The starting design is a 68-residue minibinder whose three helices lie against the UPF0145 protein BT_3410.

Target sequence: MLVTTTPIIEGKRIVKYYGIVSGETIIGANVFRDLFASIRDIVGGRSGAYEEVLRMAKDTALQEMQAQAAKLGANAVIGVDLDYETVGGSGSMLMVTANGTAVTIED

Starting binder sequence: SDEERRIVRDIIVPLARRFGLDLEGYELDEEHEDEFQFALLQQIRGLSKSDRKEFVEEMFRRLAEAAQ

Predicted complex (target, then binder):
Amino acid sequence: MLVTTTPIIEGKRIVKYYGIVSGETIIGANVFRDLFASIRDIVGGRSGAYEEVLRMAKDTALQEMQAQAAKLGANAVIGVDLDYETVGGSGSMLMVTANGTAVTIED
Amino acid sequence: SDEERRIVRDIIVPLARRFGLDLEGYELDEEHEDEFQFALLQQIRGLSKSDRKEFVEEMFRRLAEAAQ
Repeated sequence: MLVTTTPIIEGKRIVKYYGIVSGETIIGANVFRDLFASIRDIVGGRSGAYEEVLRMAKDTALQEMQAQAAKLGANAVIGVDLDYETVGGSGSMLMVTANGTAVTIED
Repeated sequence: SDEERRIVRDIIVPLARRFGLDLEGYELDEEHEDEFQFALLQQIRGLSKSDRKEFVEEMFRRLAEAAQ
């Protein structure tokens, strides 16, 4: 599955549009609490790579979006955007969202 | 630990100031971590979408760097 932020892929032709696909993941309050409490300790059983927590959240959102595209029969997702929103009753959590347009491309 | 929380705060507060946020009045220790998190996430809600993305990504990058 080809994933790109661009609205087109040079050298490829869009032969079908399937519409919007999306994926989401939430970095919960418990994850934030652990991240704040331990700069050198393992967070949630993973060694203390703060960038890894964010990368995994982004990858999960992107993977969910791609799975929706695959179910539609797409081979690419174009115009992909990643967003961060505060969520929860008190705004105590961070949602990572991936959105894009599922398409079929051909040479 | 509270010592590690202080290191985290010393990273986040100056970064937040660069984005026009004000976290100076919030302590980060075991007793106050929920208040700190609330203040942080409430204030980043007020950033533009692009500034919020930049802040979040830079915050995690700096925390990761300090953890090494």

Binder helix 1 meets target residues F36 to R40, where a helix gives way to a loop. Helix 2 reaches from the target's F32, R33 and F36 across to its strands and loop between T86 and M93. Helix 3 covers the target's Y84 and the helix bearing its Y50. All structures and changes in binding described here come from computation, not from measurement. Each mutant is made from, and compared with, the working design, meaning the best design up to that point.

Q: If you tried A67V in the binder, what outcome for binding would you anticipate?

A: A predicted decline. Binder A67, at the end of helix 3, rests against target I39 and Y50. A branched valine may crowd that spot, but the mutant has no reliable modelled placement to confirm this.

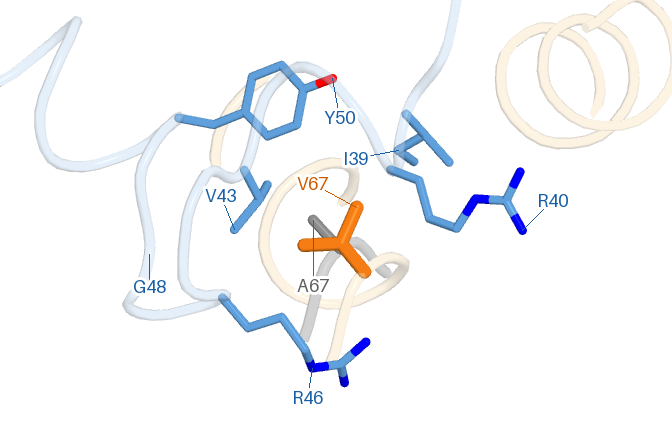
A67V beside target I39, R46 and Y50, with the old side chain in gray, the new one in orange and target residues in blue. Only one of the repeated predictions is pictured each time, with dashes for its possible hydrogen bonds; a bond that most other predictions lack is treated as absent in the text.

Q: Is binding to the target preserved in the R5K mutant?

A: No, it is predicted to fall. Binder R5, in helix 1, lies against target A37. Lysine keeps the charge, so arginine's reach or shape may matter, although the mutant's contacts are too uncertain to say.

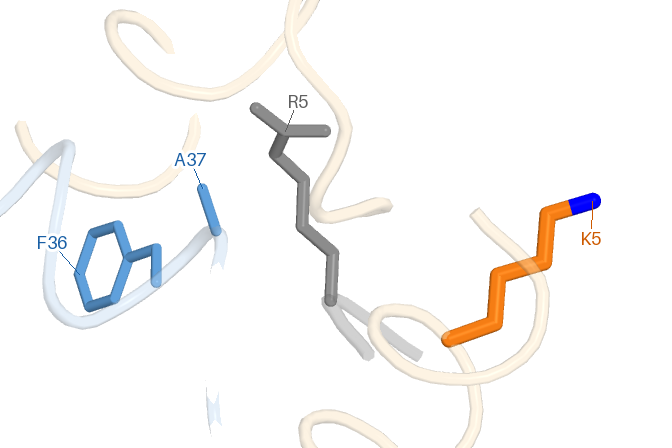
R5K, laid onto the earlier design's pose, with target F36 and A37.

Q: If K49H were adopted, would it be worth keeping for binding purposes?

A: Not especially; computed binding barely changes. Binder K49, in helix 3, forms a salt bridge with target D83, whereas histidine only grazes target D83 and E85. A new salt bridge from binder K53 to target D81 may offset the loss. The working design keeps lysine.

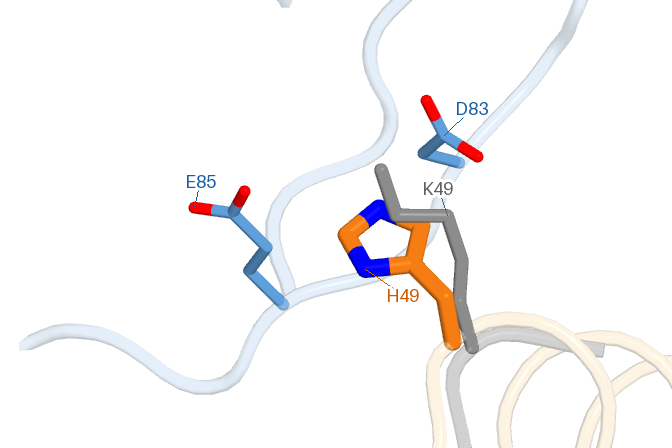
K49H with target D83 and E85.

Q: Suppose someone swapped in F38T. Would that be an upgrade for binding?

A: No, a predicted downgrade. Binder F38, in helix 2, leans on target loop residue S90. The smaller threonine probably cannot cover the same surface, though how this mutant sits is unresolved.

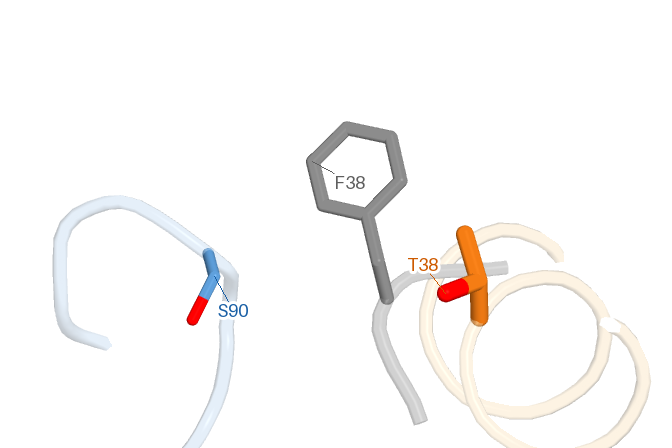
F38T with target S90.

Q: Quick sanity check on Q37I: gain, loss, or wash?

A: A large predicted gain. Binder Q37, in helix 2, touches target F32 and F36 and hydrogen-bonds to the backbone of target S92. Isoleucine gives up that bond but fits against A29, F32, R33 and F36 along the target helix. Binder L40 and F60 also pick up target F36 and F32, respectively, while binder L41 leaves target G91. A nonpolar side chain seems to suit this aromatic patch much better than an amide does. Q37I joins the working design.

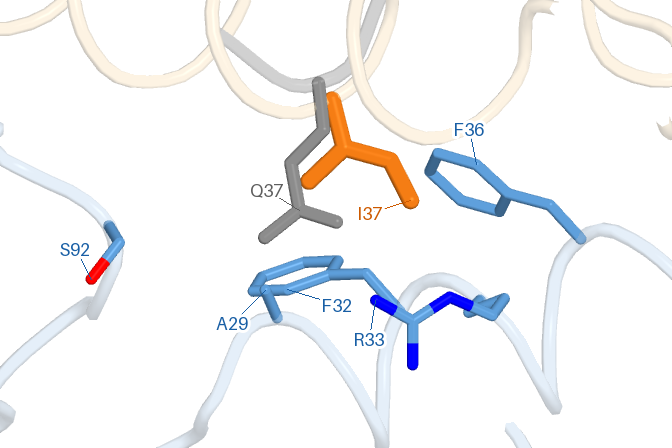
Q37I with target A29, F32, R33, F36 and S92.

Q: What would you anticipate for binding if you tried E4W?

A: A steep predicted decline. Binder E4, in helix 1, sits against target S38 and I39 and hydrogen-bonds to the backbone of target I39 and R40. Tryptophan cannot accept hydrogen bonds as a carboxylate does, which is a plausible cause, but the mutant cannot be placed with confidence.

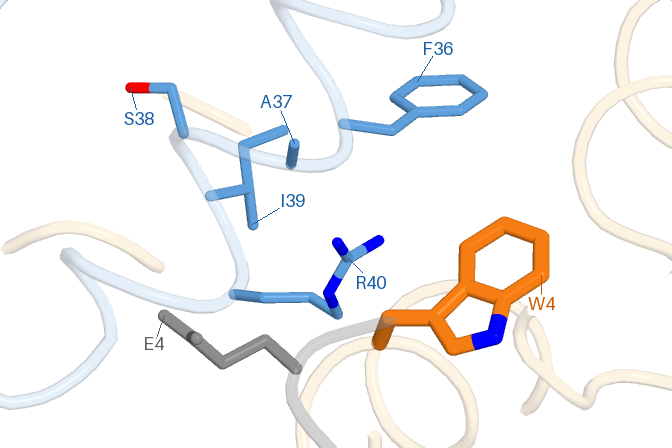
E4W with target residues F36 through R40.

Q: Does the L41I mutant preserve binding?

A: No, modelled binding is reduced. Binder L41, in helix 2, contacts target F32, S92 and M93. Isoleucine keeps these and adds target T86, so the contacts do not explain the drop.

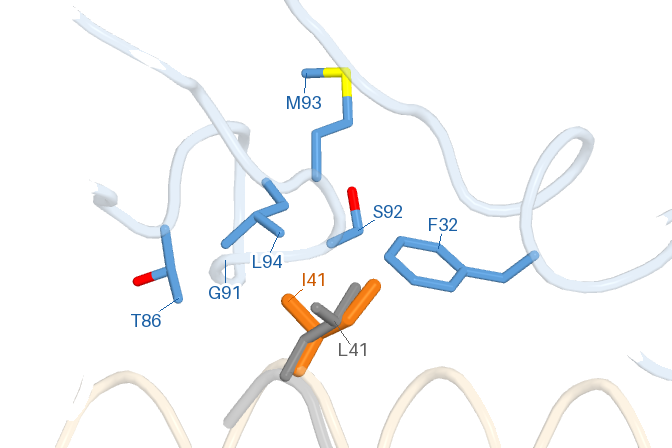
L41I with target F32, T86, S92 and M93.

Q: Would E4R be worth keeping for binding purposes?

A: No, predicted binding declines sharply. Arginine still touches target I39 and bonds to its backbone, but loses glutamate's contact with target S38 and its bond to target R40. The backbone bond from binder S1 to target A37 also goes, as does the packing of binder L40 and A67 on target F36 and I39, respectively. A long, positive side chain probably matches this loop poorly.

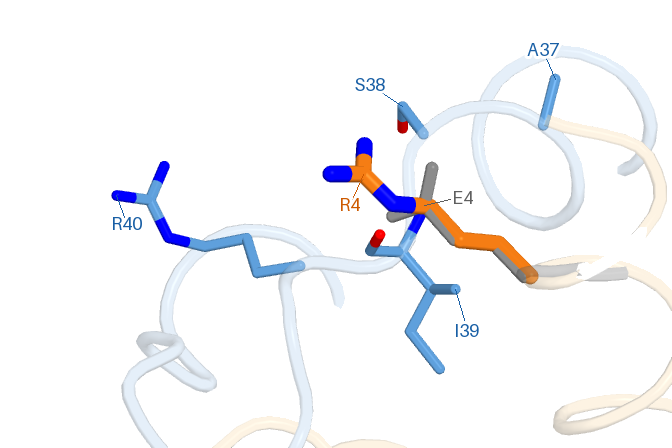
E4R with target A37, S38, I39 and R40.

Q: Suppose someone swapped in I37N. Would binding get an upgrade?

A: No, a major predicted downgrade. Binder I37 covers target A29, F32, R33 and F36, while the asparagine mutant yields no trustworthy arrangement. Both amides tried here fare much worse than isoleucine, suggesting that the patch prefers a hydrophobic partner.

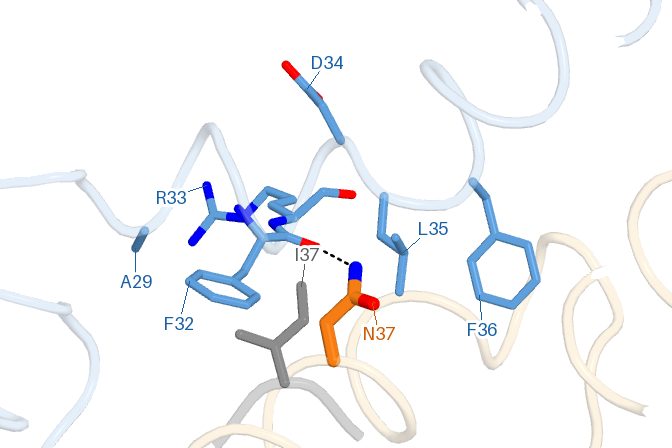
I37N with target A29, F32, R33 and F36.

Q: Quick check on L63S: gain, loss, or wash?

A: A computed loss. Serine still touches target Y50 from helix 3, as leucine does, but binder A67 loses that tyrosine and binder L40 loses target F36. Leucine's nonpolar bulk may support the packing around it.

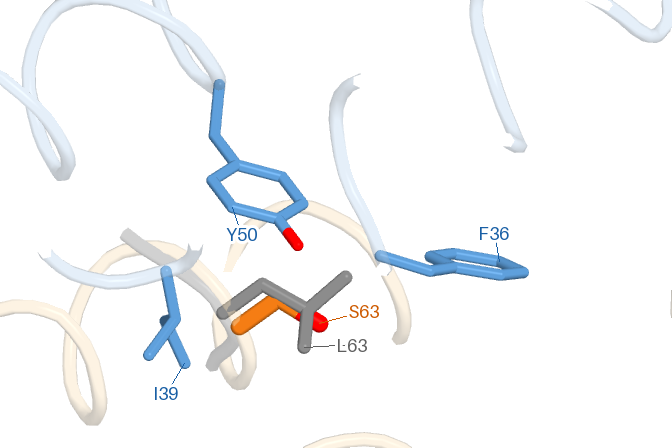
L63S with target F36, I39 and Y50.

Q: If you tried A67I, how would you expect binding to respond?

A: It is predicted to decline. In the working design, binder A67 nestles among target I39, R46, S47 and Y50. Isoleucine loses Y50 and keeps the rest. Together with the valine result, this suggests a space better suited to a small side chain.

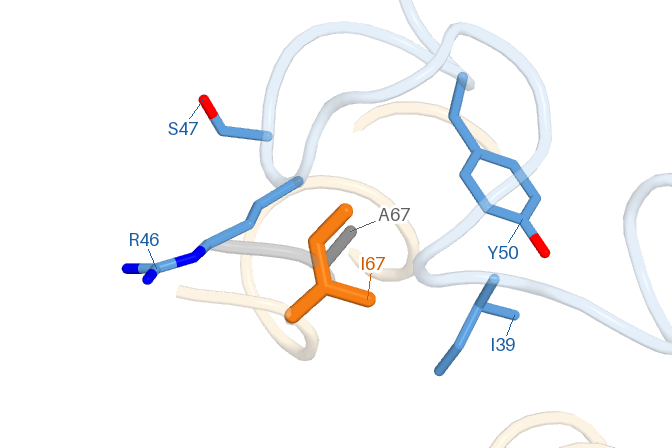
A67I with target I39, R46, S47 and Y50.

Q: Is binding preserved with the L41F substitution?

A: No, it is predicted to weaken. Phenylalanine retains leucine's contacts with target F32, S92 and M93 and adds target T86 and G91. As with isoleucine, the added contacts do not account for the result; leucine's shape may simply fit better.

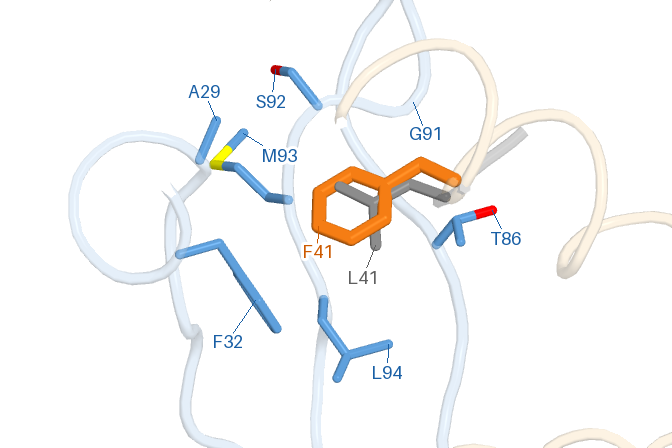
L41F with target F32, T86, G91, S92 and M93.

Q: If V8M were adopted, would it be worth keeping?

A: No, computed binding falls a long way. Binder V8, in helix 1, touches target F36 and I39, and methionine trades I39 for target Y50. Binder R5 gains target F36, but binder L40 loses it, and binder E4 loses its bond to the backbone of target R40. The longer side chain may unsettle helix 1 against the loop.

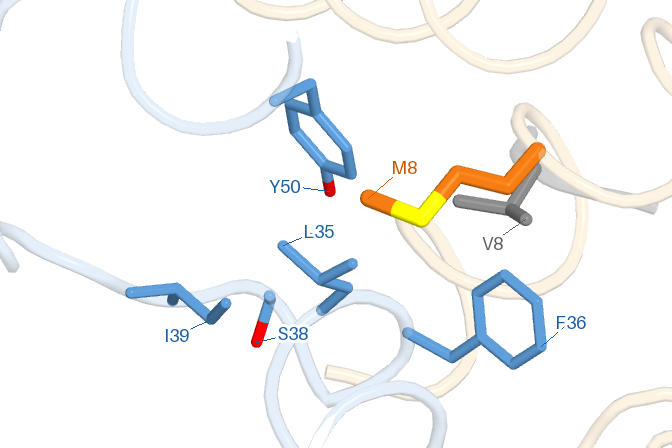
V8M with target F36, I39 and Y50.

Q: Would swapping in E4I be an upgrade for binding?

A: No, a severe predicted downgrade. Isoleucine makes none of glutamate's hydrogen bonds to the target loop and only brushes target F36. Binder V8 also parts from target I39, and binder L40 from target F36. Hydrophobic bulk appears to be no substitute for those polar contacts.

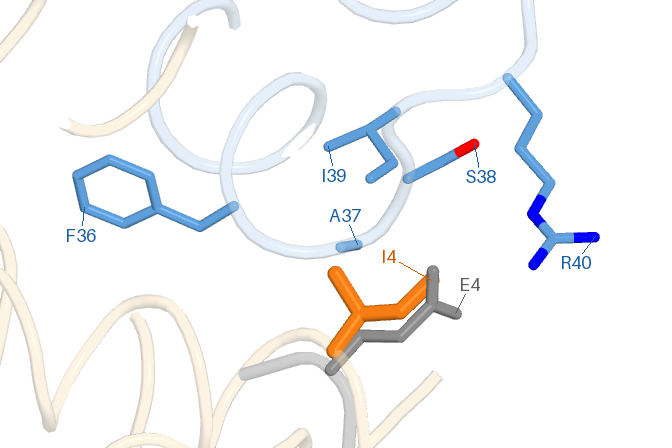
E4I with target residues F36 through R40.

Q: Quick sanity check on R45H: gain, loss, or wash?

A: A large predicted loss. At this helix 2 position, both arginine and histidine touch and hydrogen-bond to target T86, so the local contacts offer no explanation. Binder E33 gains a salt bridge to target R40, and binder L41 regains target G91. However, binder S1 loses its bond to target A37, and binder E4 loses its contact with target S38 and its bond to target I39, hinting at a wider shift that costs helix 1 some of its hold.

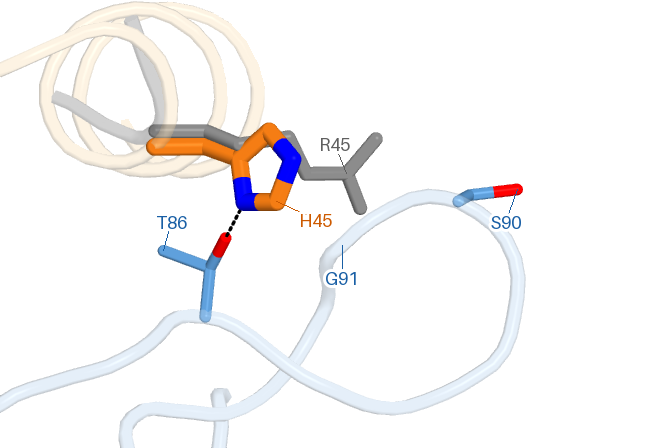
R45H with target T86, S90 and G91.

Q: What outcome for binding would you anticipate from L63W?

A: A large modelled decline. Where binder L63 touches target Y50, tryptophan spreads over target F32, L35, F36 and Y50. Target F36 gains binder R5 but loses binder L40. The big ring may crowd its neighbors, and since serine also fares worse, a mid-sized hydrophobic residue seems preferable.

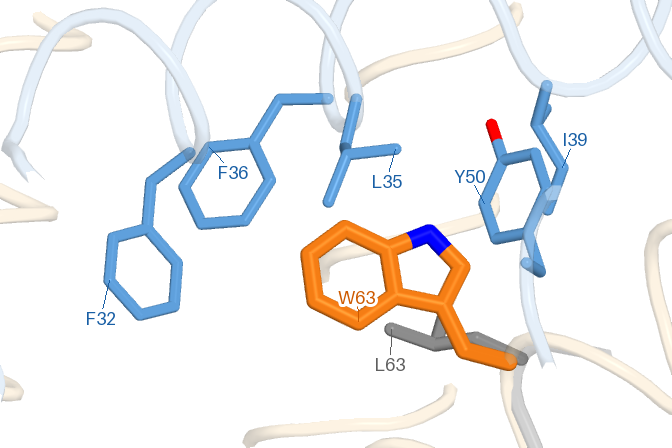
L63W with target F32, L35, F36 and Y50.

Q: Is binding to the target preserved in the Q42N mutant?

A: Preserved and improved, by prediction. Binder Q42, in helix 2, scarcely meets target S90, whereas asparagine hydrogen-bonds to its backbone. Binder L41 gains a backbone hydrogen bond to target T86, binder R45 moves its bond from target T86 to the backbone of target G88, and binder I44 loses contact with T86. The shorter amide seems to let the helix settle against this loop. Q42N joins Q37I in the working design.

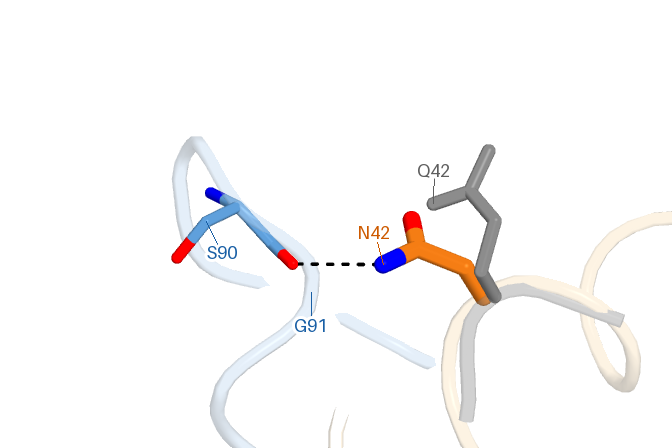
Q42N with target S90 and G91.

Q: If E57T were adopted, would it be worth keeping for binding purposes?

A: No, predicted binding declines. Binder E57, in helix 3, forms a salt bridge with target K58 and both touches and hydrogen-bonds to target Y84. Threonine merely skims target L54 and Y84, and binder M59 loses target F36. Threonine likely lacks the reach and charge these partners call for.

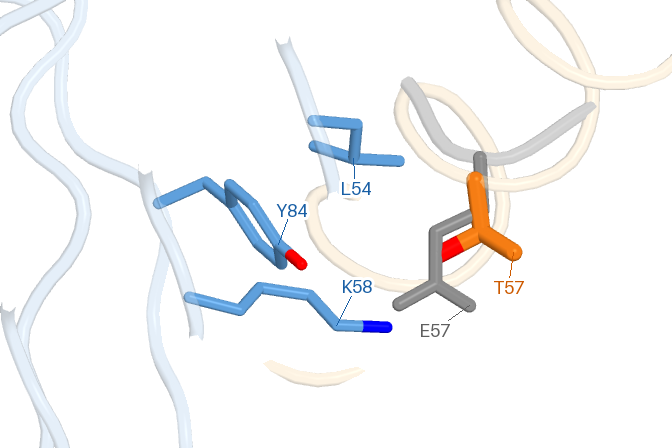
E57T with target L54, K58 and Y84.

Q: Suppose someone swapped in E4W with N42 now present. Would that be an upgrade?

A: No, a large predicted downgrade. Binder E4 here touches and hydrogen-bonds to target S38, I39 and R40, while tryptophan only rests on R40. Binder S1 and R5 lose target A37, and binder V8 loses target F36. New salt bridges from binder E30 and E33 to target R40, and a contact from binder F38 to target A29, apparently cannot make up for the loosening of helix 1.

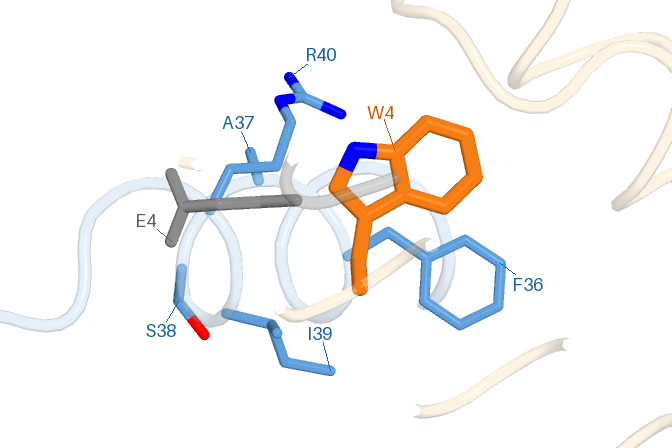
E4W with target F36, A37, S38, I39 and R40.

The best design overall carries Q37I/Q42N. It is predicted to bind far better than the starting design, and its interface is modelled with confidence.

Final binder sequence: SDEERRIVRDIIVPLARRFGLDLEGYELDEEHEDEFIFALLNQIRGLSKSDRKEFVEEMFRRLAEAAQ

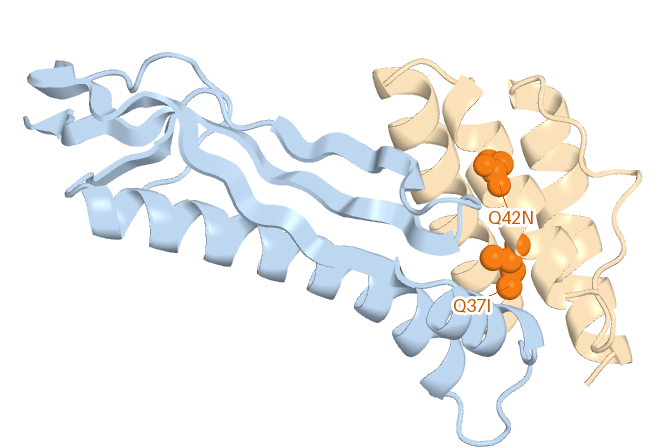
The whole final complex, with the target in pale blue, the binder in pale orange and the Q37I/Q42N side chains as orange spheres.

For this target, the predictions favor a closely fitted hydrophobic center with polar anchors around it. In the center, they favor binder I37 on the target's F32 and F36 patch, leucine at binder positions 41 and 63, a compact valine at 8 and a small alanine at 67. Binder F60 also lies across target F32, Y50 and their neighbors, though no mutant tests it.

Around that center, they favor binder E4 for hydrogen bonds to the target loop from S38 to R40, binder N42 for the backbone of target S90, and binder E57 for target K58 and Y84. Binder R5, F38 and R45 each outperform the one replacement tried, while position 49 tolerates histidine.

The predictions argue against amides at binder position 37, hydrophobic or positive residues at 4, larger side chains at 8 and 67, isoleucine or phenylalanine at 41, a short neutral residue at 57, and much smaller or larger ones at 63. Touching more of the target does not by itself improve predicted binding; the shape and chemistry of each side chain appear to matter more.